# Swaps in a nanobody against a small secreted fungal protein

The surface covered by the nanobody combined strands bearing aromatic side chains with loops rich in glycine, cysteine and charged residues. It belonged to a small secreted protein from Leotiomyceta, and the sequence used may represent a single domain. Every structure and every outcome described here was computed rather than measured.

Target sequence: MQFTTSILALAGVFAMTASAAPAASLNPEIIARANSKLNQYTNADCLDNQGNNVPSYHASPPARKCYNIDSTTVSFYFGLGPLSQTWAYAEAGCGGLSVNLGGNGGCQAVEANFSDRFGTIRSVMMD

Starting nanobody: QVQLVESGGGLVQAGGSLRLSCAASGSISGINNMGWYRQAPGKQRELVAVIDSSGNTLYADSVEGRSTISSDNAKNTVYLQLSSLKPEDTAVYYCNAHVITNAGGTYAEPYWGQGTQVTVSS

The two are predicted to dock like this:
């Protein structure tokens, strides 16, 4: 199985300082265990159709909630926050074949081409 | 509560075969898919094979052609036959199942077994 993740388009600002968990803002002392992220994008490499890092959909998924990938989505960014891993599914509603995308996060193409029977990601769940 | 019970691991010589089994039990309304992952020391857990309730399968490249996943849906059990075993197949093998635990639920939640050691000697 070959799996390619592009990280080059991620436009995050991390201000790194020591100590306590940061808040959801850019304050690094409060962000140590930031919320999970699921951001969907209408173009490749986690960009919109104007080439900007602006998601068409975003959420902070709780554990074990299924999210369908919108039909217009070409790539999505997933970030685990306090969660451990992300599952990709071949069917909506977290059905069918599944692949563990692991715990590192990053930008994932919807056309993943994992196999002849699992080429397109239709839904995801983090846990 | 759902439990996955693995069996069939152990020590084998290179070139040999093993059959792993995993049975799911507990409060199960349905199983969307079941499969196997493995983790060798110092490596990330990786896919081996998965089968869904319709019999569709996915295999990692490293085992395609020498592995077969099958299921007995009446027993909520999945089997993995590995043949032509290599020392590189040495790992802890984990059963995984995506289980629907309530009536009317549309989402399957992942459950893991405790793992079974497979060791391939040369």
């Amino acid at each position: 199985m070959q799996f390619t993740t592009s990280i080059l388009a991620l436009a995050g600002v991390f201000a790194m300082t020591a100590s306590a968990a940061p808040a959801a803002s850019l304050n690094p002392e409060i962000i140590a265990r930031a919320n999970s992220k699921l951001n969907q994008y209408t173009n490749a490499d986690c960009l919109d159709n104007q080439g900007n890092n602006v998601p068409s959909y975003h959420a902070s998924p709780p554990a074990r909630k299924c999210y369908n990938i919108d039909s217009t989505t070409v790539s999505f960014y997933f970030g685990l926050g306090p969660l451990s891993q992300t599952w990709a599914y071949a069917e909506a509603g977290c059905g069918g074949l599944s692949v563990n995308l692991g715990g590192n996060g990053g930008c994932q193409a919807v056309e993943a081409n994992f196999s002849d029977r699992f080429g397109t990601i239709r839904s995801v769940m983090m846990d | 509560q759902v439990q996955l019970v693995e069996s069939g691991g152990g020590l084998v010589q290179a070139g040999g075969s093993l059959r792993l089994s995993c049975a799911a039990s507990g409060s199960i309304s349905g199983i969307n898919n079941m499969g196997w992952y493995r983790q060798a020391p110092g490596k990330q857990r990786e896919l081996v094979a998965v089968i869904d309730s319709s019999g569709n399968t996915l295999y990692a490249d490293s085992v395609e052609g020498r592995s077969t996943i099958s299921s007995d849906n009446a027993k909520n059990t999945v089997y993995l036959q590995l043949s032509s075993l290599k020392p590189e197949d040495t790992a802890v093998y984990y059963c995984n199942a995506h289980v629907i635990t309530n009536a009317g639920g549309t989402y399957a939640e992942p459950y893991w077994g405790q793992g079974t050691q497979v060791t391939v000697s040369s």

Residues are numbered sequentially along each chain, not by an antibody scheme. The starting binder reached target Cys94, Gly96 and Ser98 with CDR1, target Leu97 with CDR2, and target Arg64, Trp87 and Tyr89 with CDR3. Each trial made swaps in the binder and was compared with the parent, the best design up to that point.

## Trial 1

Asp52→Tyr and Leu58→Phe put aromatic rings into CDR2. Asp52 had lain against target Gly96 and Leu97, near the like-charged Glu91, while Leu58 had packed against target Leu97, Phe114 and Ser115. Predicted affinity was much lower, and no reliable binding pose emerged. Either ring may have been too bulky beside Leu97.

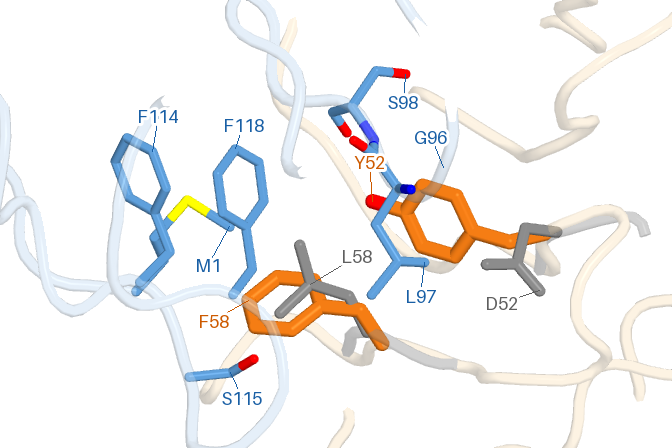
Asp52→Tyr and Leu58→Phe overlaid on the parent's pose near target Leu97 and Phe114, with old side chains gray, new ones orange and target residues blue. Throughout, dashed lines are the polar contacts of just the one model drawn; the discussion ignores those that don't recur across predictions.

## Trial 2

CDR3 received Asn96→Val, His98→Phe, Tyr107→Phe and Ala108→Tyr. Asn96 and His98 had rested on target Trp87, with His98 also hydrogen-bonding to Tyr89. Tyr107 had contacted target Cys66 and Gly93, and Ala108 had grazed Met125. The variant was a far poorer predicted binder and could not be placed with confidence. Phenylalanine cannot reproduce the histidine's hydrogen bond, one of several possible causes.

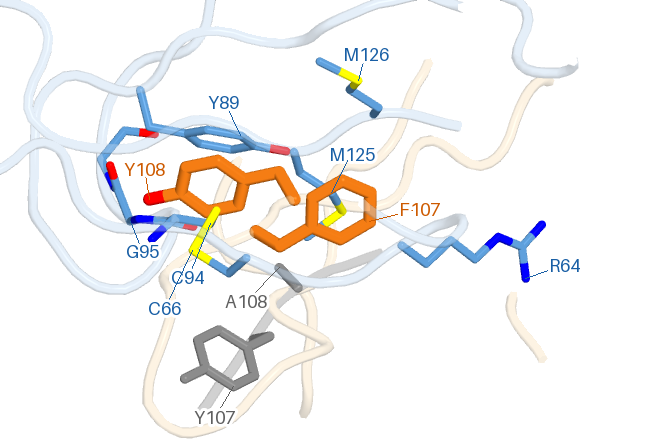
Tyr107→Phe and Ala108→Tyr overlaid on the parent's pose near target Arg64, Cys66 and Met125.

## Trial 3

This trial combined Asn32→Asp, Asp52→Glu, Tyr107→Arg and Ala108→Val. Asn32 had hydrogen-bonded to the backbone of target Cys94, while the others had touched target Leu97, Cys66 and Met125, respectively. The set was expected to reduce affinity sharply, and its pose was uncertain. Added or extended acidic side chains may have been unwelcome near target Glu91.

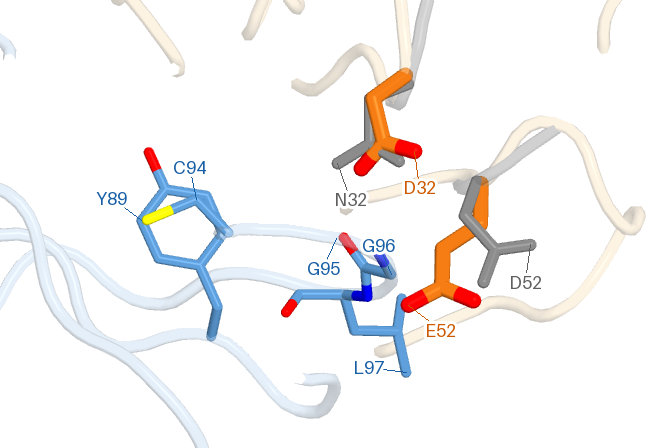
Asn32→Asp and Asp52→Glu overlaid on the parent's pose near target Cys94, Gly96 and Leu97.

## Trial 4

Asp52→Ile replaced the acid near target Glu91, and His98→Asn replaced the ring lying on target Trp87 and Tyr89. Predicted affinity fell steeply, with no dependable pose. Any relief of charge repulsion was apparently insufficient.

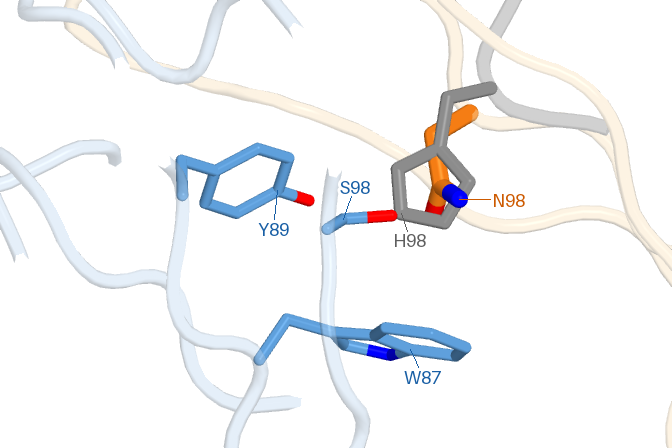
His98→Asn overlaid on the parent's pose near target Trp87, Tyr89 and Ser98.

## Trial 5

His98→Asn was tested alone, at the position that packed against target Trp87 and hydrogen-bonded to Tyr89. The result was a much poorer predicted binder without a settled pose. This swap could therefore account for trial 4 by itself. In this parent, the histidine was probably needed to hold the target's aromatic patch.

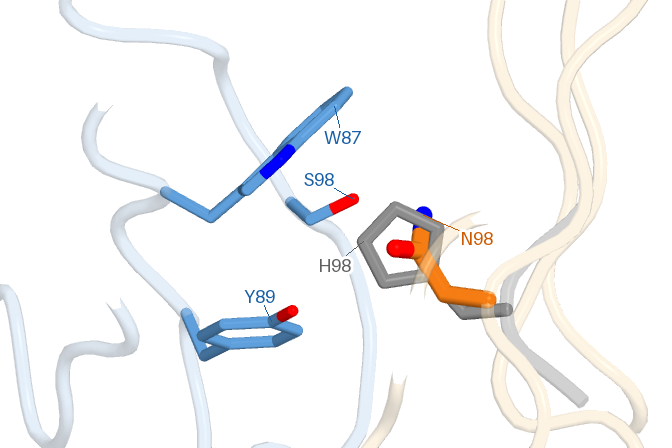
His98→Asn alone, overlaid on the parent's pose beside target Trp87 and Tyr89.

## Trial 6

Thr57→Gln and Leu58→Tyr altered neighbors in CDR2. Thr57 had only brushed target Leu97, whereas Leu58 had nestled against Leu97, Phe114 and Ser115. The pair was expected to reduce affinity greatly, and no convincing complex formed. As in trial 1, a ring at position 58 may have fitted badly, though neither trial isolated it.

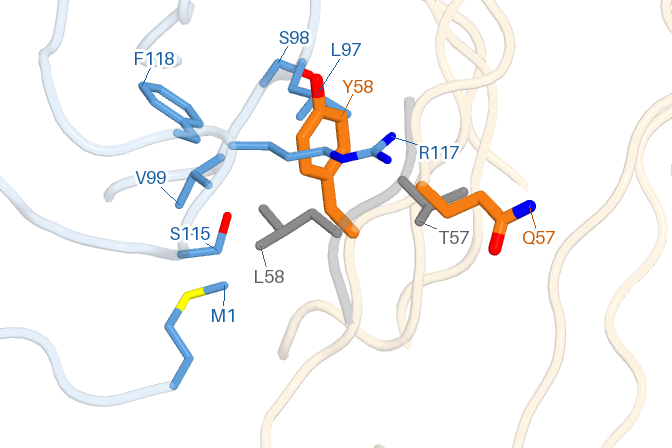
Thr57→Gln and Leu58→Tyr overlaid on the parent's pose near target Leu97, Ser115 and Phe118.

## Trial 7

The swaps were Asn33→Arg, Leu58→Val, Thr106→Asp and Glu109→Leu. Asn33 had hydrogen-bonded to target Gly96 and Ser98, and Leu58 had packed on target Leu97. Thr106 had skimmed target Gly93, and Glu109 had formed a salt bridge with target Arg64. Predicted affinity was far lower and the pose unresolved. So many contacts were disturbed that no single cause could be assigned.

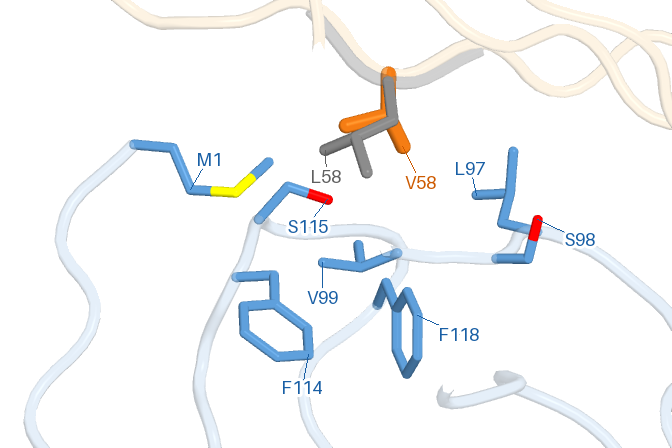
Leu58→Val overlaid on the parent's pose near target Leu97, Phe114 and Ser115.

## Trial 8

Thr57→Tyr, Thr106→Ile, Glu109→Tyr and Pro110→His were made together. The threonines had lightly touched target Leu97 and Gly93, respectively. Glu109 had paired with target Arg64, and Pro110 had rested on target Trp87. The variant was a better predicted binder and became the parent.

Tyr57 and Tyr109 packed against target Arg117 and Arg64, respectively, as aromatic rings often do with arginine. His110 retained the Trp87 contact and hydrogen-bonded to target Tyr89. Ile106 packed on target Cys66 and Gly93, and binder residues 106 and 108 made backbone-to-backbone hydrogen bonds with Cys66 and Arg64. Binder Ile100 now contacted target Cys94, whose backbone bonded to binder His98 instead of Asn32, while binder Tyr37 lost its hold on target Asn100. Closer seating of CDR3 plausibly contributed, but no individual swap could be credited.

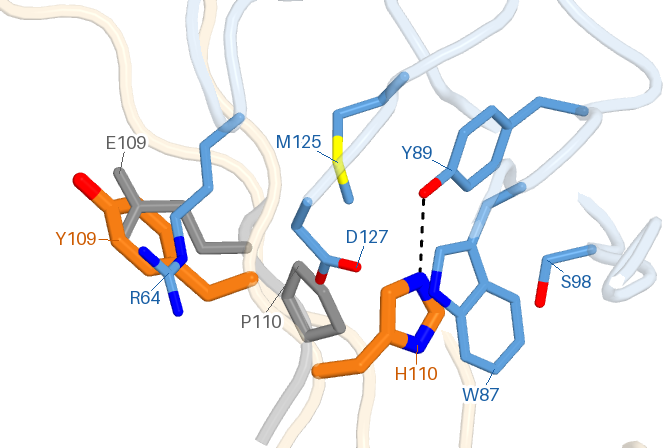
Glu109→Tyr and Pro110→His with target Arg64, Trp87 and Tyr89.

## Trial 9

Tyr107→Pro replaced a side chain that now lay along target Arg64 and Lys65. This was expected to reduce affinity severely, and the model gave no trustworthy pose. Besides removing the aromatic ring, proline restricts the backbone and may have disrupted the bonds made by binder residues 106 and 108.

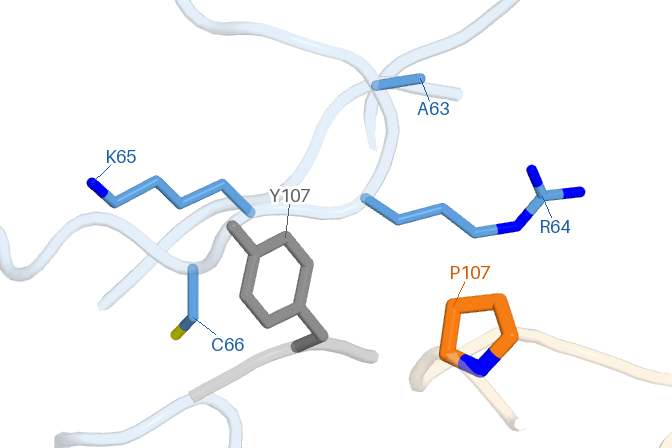
Tyr107→Pro overlaid on the parent's pose near target Arg64, Lys65 and Cys66.

## Trial 10

Asn33→His accompanied Ile106→Tyr, Ala108→Gln and His110→Gln. Asn33 had bonded to target Gly96 and Ser98, and Ile106 to target Cys66. Ala108 had fitted against target Cys94 and Met125, and His110 against target Trp87 and Tyr89. A far poorer predicted binder resulted, with no clear placement. Larger side chains at 106 and 108 may have crowded CDR3, although the other swaps could equally have been responsible.

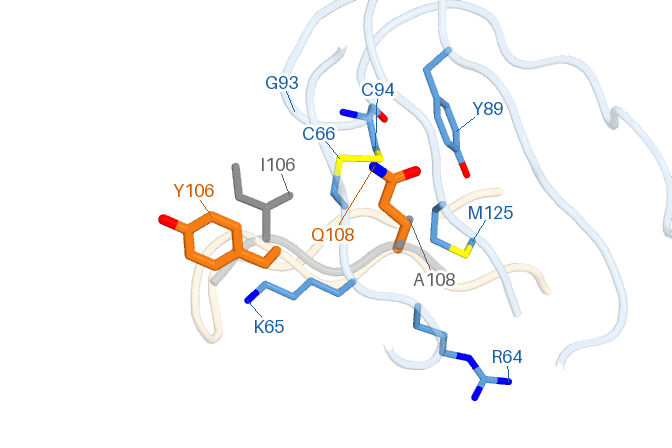
Ile106→Tyr and Ala108→Gln overlaid on the parent's pose near target Cys66, Cys94 and Met125.

## Trial 11

Asn56→Arg and Tyr57→Gln changed residues that had packed on target Leu97 and Arg117, respectively. Predicted affinity was essentially unchanged, and the parent was kept. Arg56 stayed on Leu97 and formed a salt bridge with target Glu91, but Gln57 scarcely reached Arg117. The gain and the loss may have canceled.

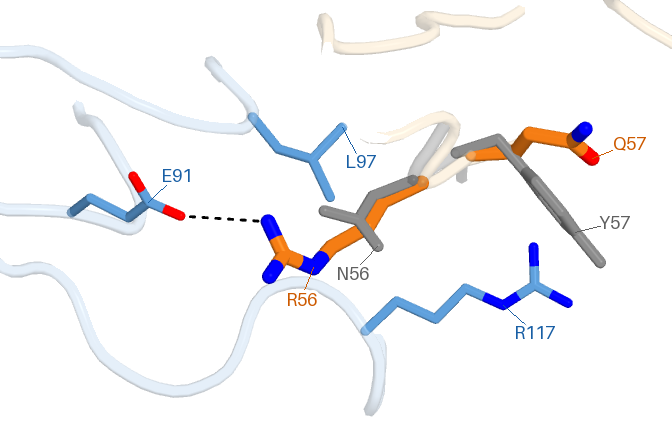
Asn56→Arg and Tyr57→Gln with target Glu91, Leu97 and Arg117.

## Trial 12

Tyr107→Ser put a small polar residue where the ring had covered target Arg64 and Lys65. The variant was a poorer predicted binder. Ser107 made only glancing contact with target Arg64 and Cys66, suggesting that this position needed a broad side chain for packing.

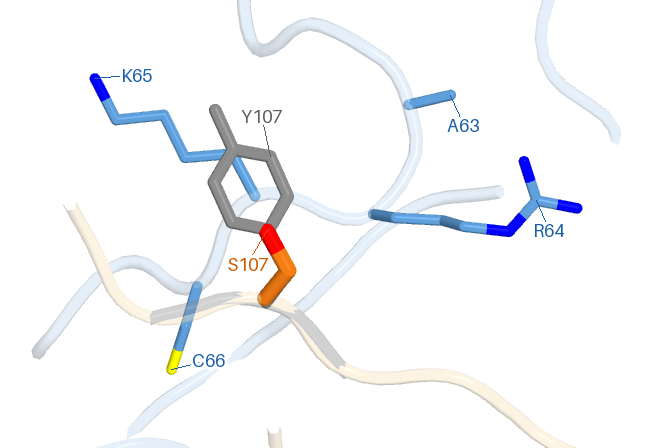
Tyr107→Ser with target Arg64, Lys65 and Cys66.

## Trial 13

This variant carried Asn33→Asp, Asp52→Trp, Asn56→Phe and Ile106→Phe. Asn33 had bonded to target Gly96 and Ser98, Asp52 and Asn56 had touched target Leu97, and Ile106 had lain on target Cys66 and Gly93. Predicted affinity dropped heavily, and no credible pose remained. The large rings may have clashed, and aspartate lacks the amide with which asparagine donates hydrogen bonds.

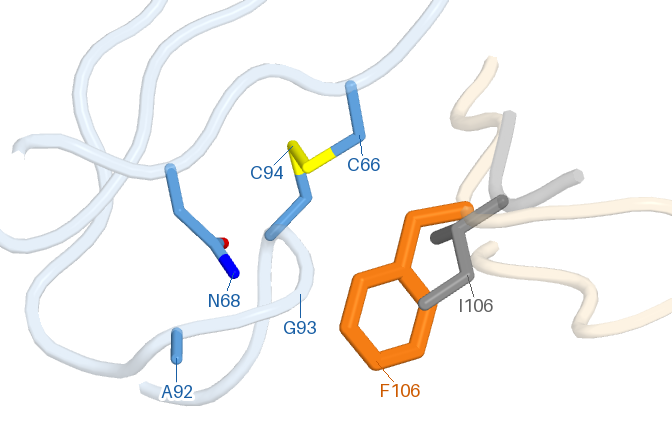
Ile106→Phe overlaid on the parent's pose near target Cys66, Gly93 and Cys94.

## Trial 14

Ser54→Lys and Asn56→Arg added positive charge to CDR2. Ser54 had made no lasting contact, and Asn56 had packed on target Leu97. The pair was expected to enhance affinity and was carried forward. The pose shifted, both new residues formed salt bridges with target Glu91, and Arg56 kept the Leu97 contact. Charge complementarity was the likely benefit. The difference from trial 11 could reflect the added Lys54, the retained Tyr57 or both.

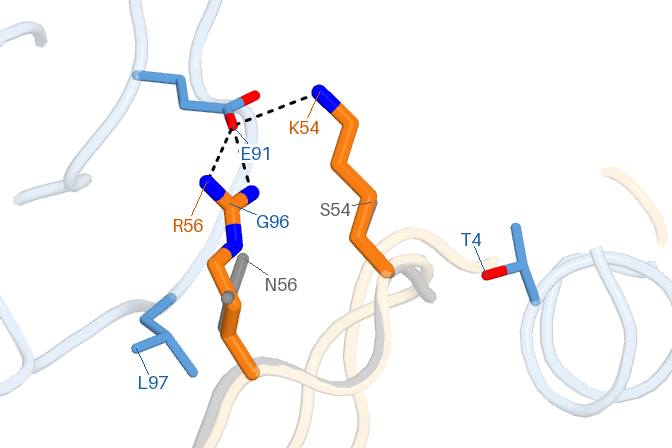
Ser54→Lys and Asn56→Arg near target Glu91 and Leu97, with the earlier binder overlaid on the variant's pose.

## Trial 15

Asn32→His and Asn33→Tyr changed CDR1. Both asparagines had hydrogen-bonded to the backbone of target Gly96, with Asn32 also touching Gly95 and Asn33 bonding to Ser98. Predicted affinity was much lower. Tyr33 still bonded to Ser98, but His32 had no stable contact, and in the shifted pose binder Asp52 and Arg56 came away from target Leu97. Small amides probably suited the exposed backbone of this glycine-rich loop better than rings did.

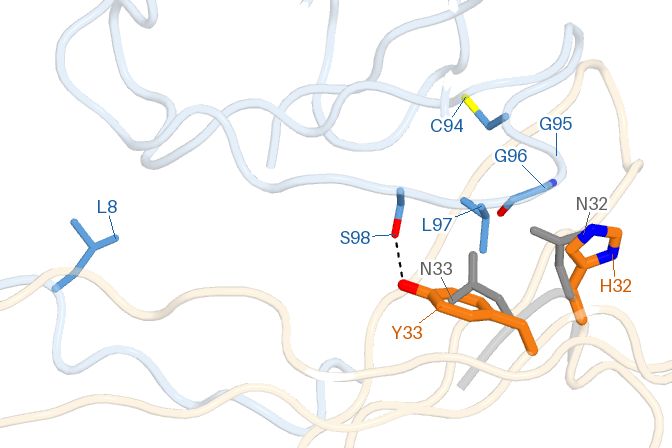
Asn32→His and Asn33→Tyr with target Gly95, Gly96 and Ser98.

## Trial 16

His98→Asn was tried in the current parent, where the histidine packed on target Tyr89 and Cys94 and hydrogen-bonded to the Cys94 backbone. The variant was a far better predicted binder and became the parent.

Asn98 itself had little contact with either residue. However, binder Asn32 regained its bond to Cys94 and packed on target Gly96, so the smaller side chain may have made room for CDR1. The reversal from trial 5 showed the importance of context: binder His110 now bonded to target Tyr89, which probably freed position 98 from that role.

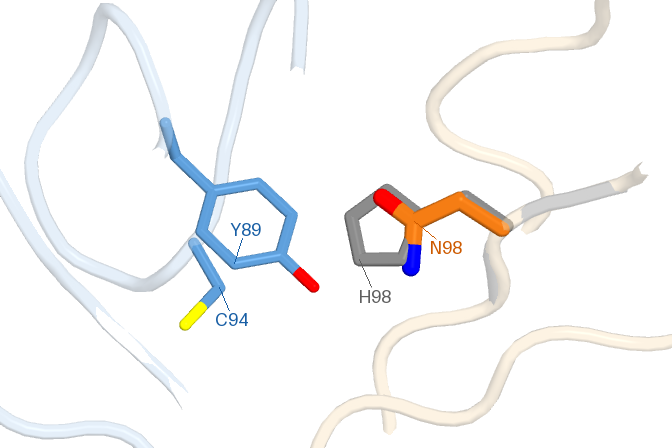
His98→Asn with target Tyr89 and Cys94.

## Trial 17

Ile100→Phe and Ala108→Ser changed residues that had both packed on target Cys94, with Ala108 also touching Met125 and bonding to the Arg64 backbone. Together they were expected to reduce affinity. Ser108 preserved those contacts and added a hydrogen bond to target Tyr89, whereas Phe100 hardly met Cys94. Lost packing or a poorly accommodated hydroxyl may have outweighed the new bond.

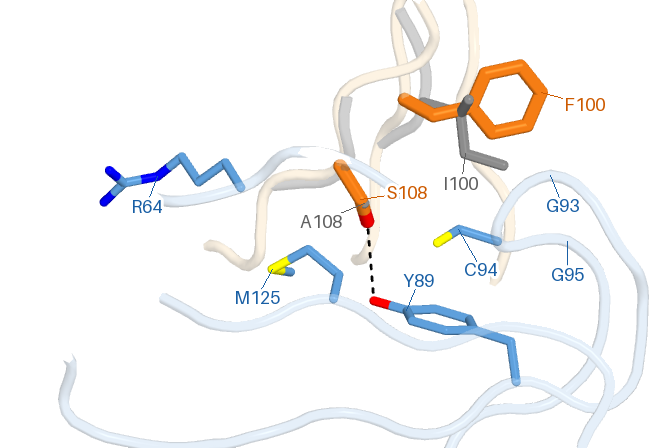
Ile100→Phe and Ala108→Ser with target Tyr89, Cys94 and Met125.

## Trial 18

Tyr107→Phe removed the hydroxyl from the ring lying on target Arg64 and Lys65. Predicted affinity stayed about the same, and the parent was retained. Phe107 packed against the same residues. Taken with the serine and proline results, this suggested that the ring mattered and the hydroxyl did not.

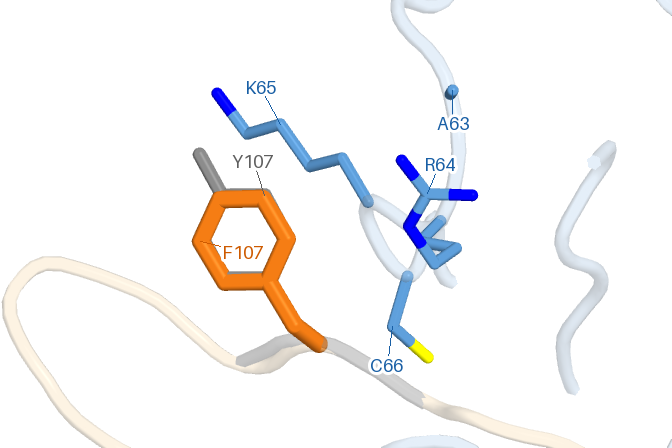
Tyr107→Phe with target Arg64, Lys65 and Cys66.

## The final design

The best design came from trial 16. It was a far better predicted binder than the start and had a confidently modelled interface. It carried Ser54→Lys, Asn56→Arg, Thr57→Tyr, His98→Asn, Thr106→Ile, Glu109→Tyr and Pro110→His.

Final nanobody: QVQLVESGGGLVQAGGSLRLSCAASGSISGINNMGWYRQAPGKQRELVAVIDSKGRYLYADSVEGRSTISSDNAKNTVYLQLSSLKPEDTAVYYCNANVITNAGGIYAYHYWGQGTQVTVSS

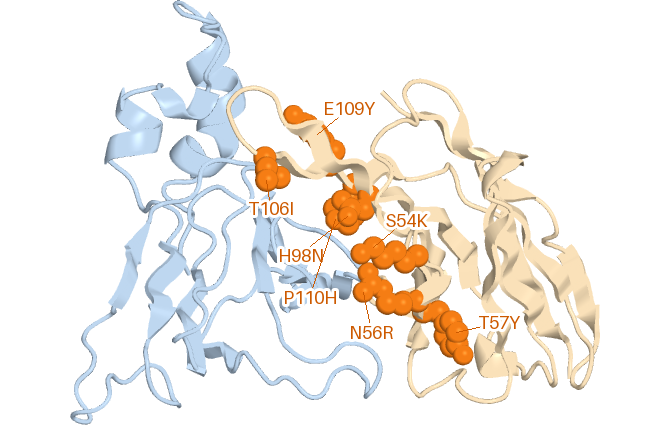
The whole final complex, with the target pale blue, the binder pale orange and side chains that differ from the start as orange spheres.

## What this target wants from a binder

Along the target's Cys94–Ser98 stretch, the predictions favored small hydrogen-bonding amides at binder positions 32 and 33. In CDR2 they favored Lys54 and Arg56 facing target Glu91, Tyr57 on target Arg117, and Val50, Asp52 and Leu58 around target Leu97.

In CDR3, the favored arrangement paired the backbone of binder Ile106 and Ala108 with target Cys66 and Arg64. Aromatic rings at 107 and 109 covered Arg64, and binder Ile100 packed on target Cys94. Target Trp87 was met by binder Tyr37, His110 and Trp112, with His110 also bonding to target Tyr89. Asparagine at 98 was favored only in the later background that included His110.

The predictions argued against proline or serine at 107 and against rings at 32 and 33 together. Every variant that replaced Asp52 or Leu58, enlarged Ala108 or put a ring at 106 was also a poorer predicted binder, although those swaps were never tested alone.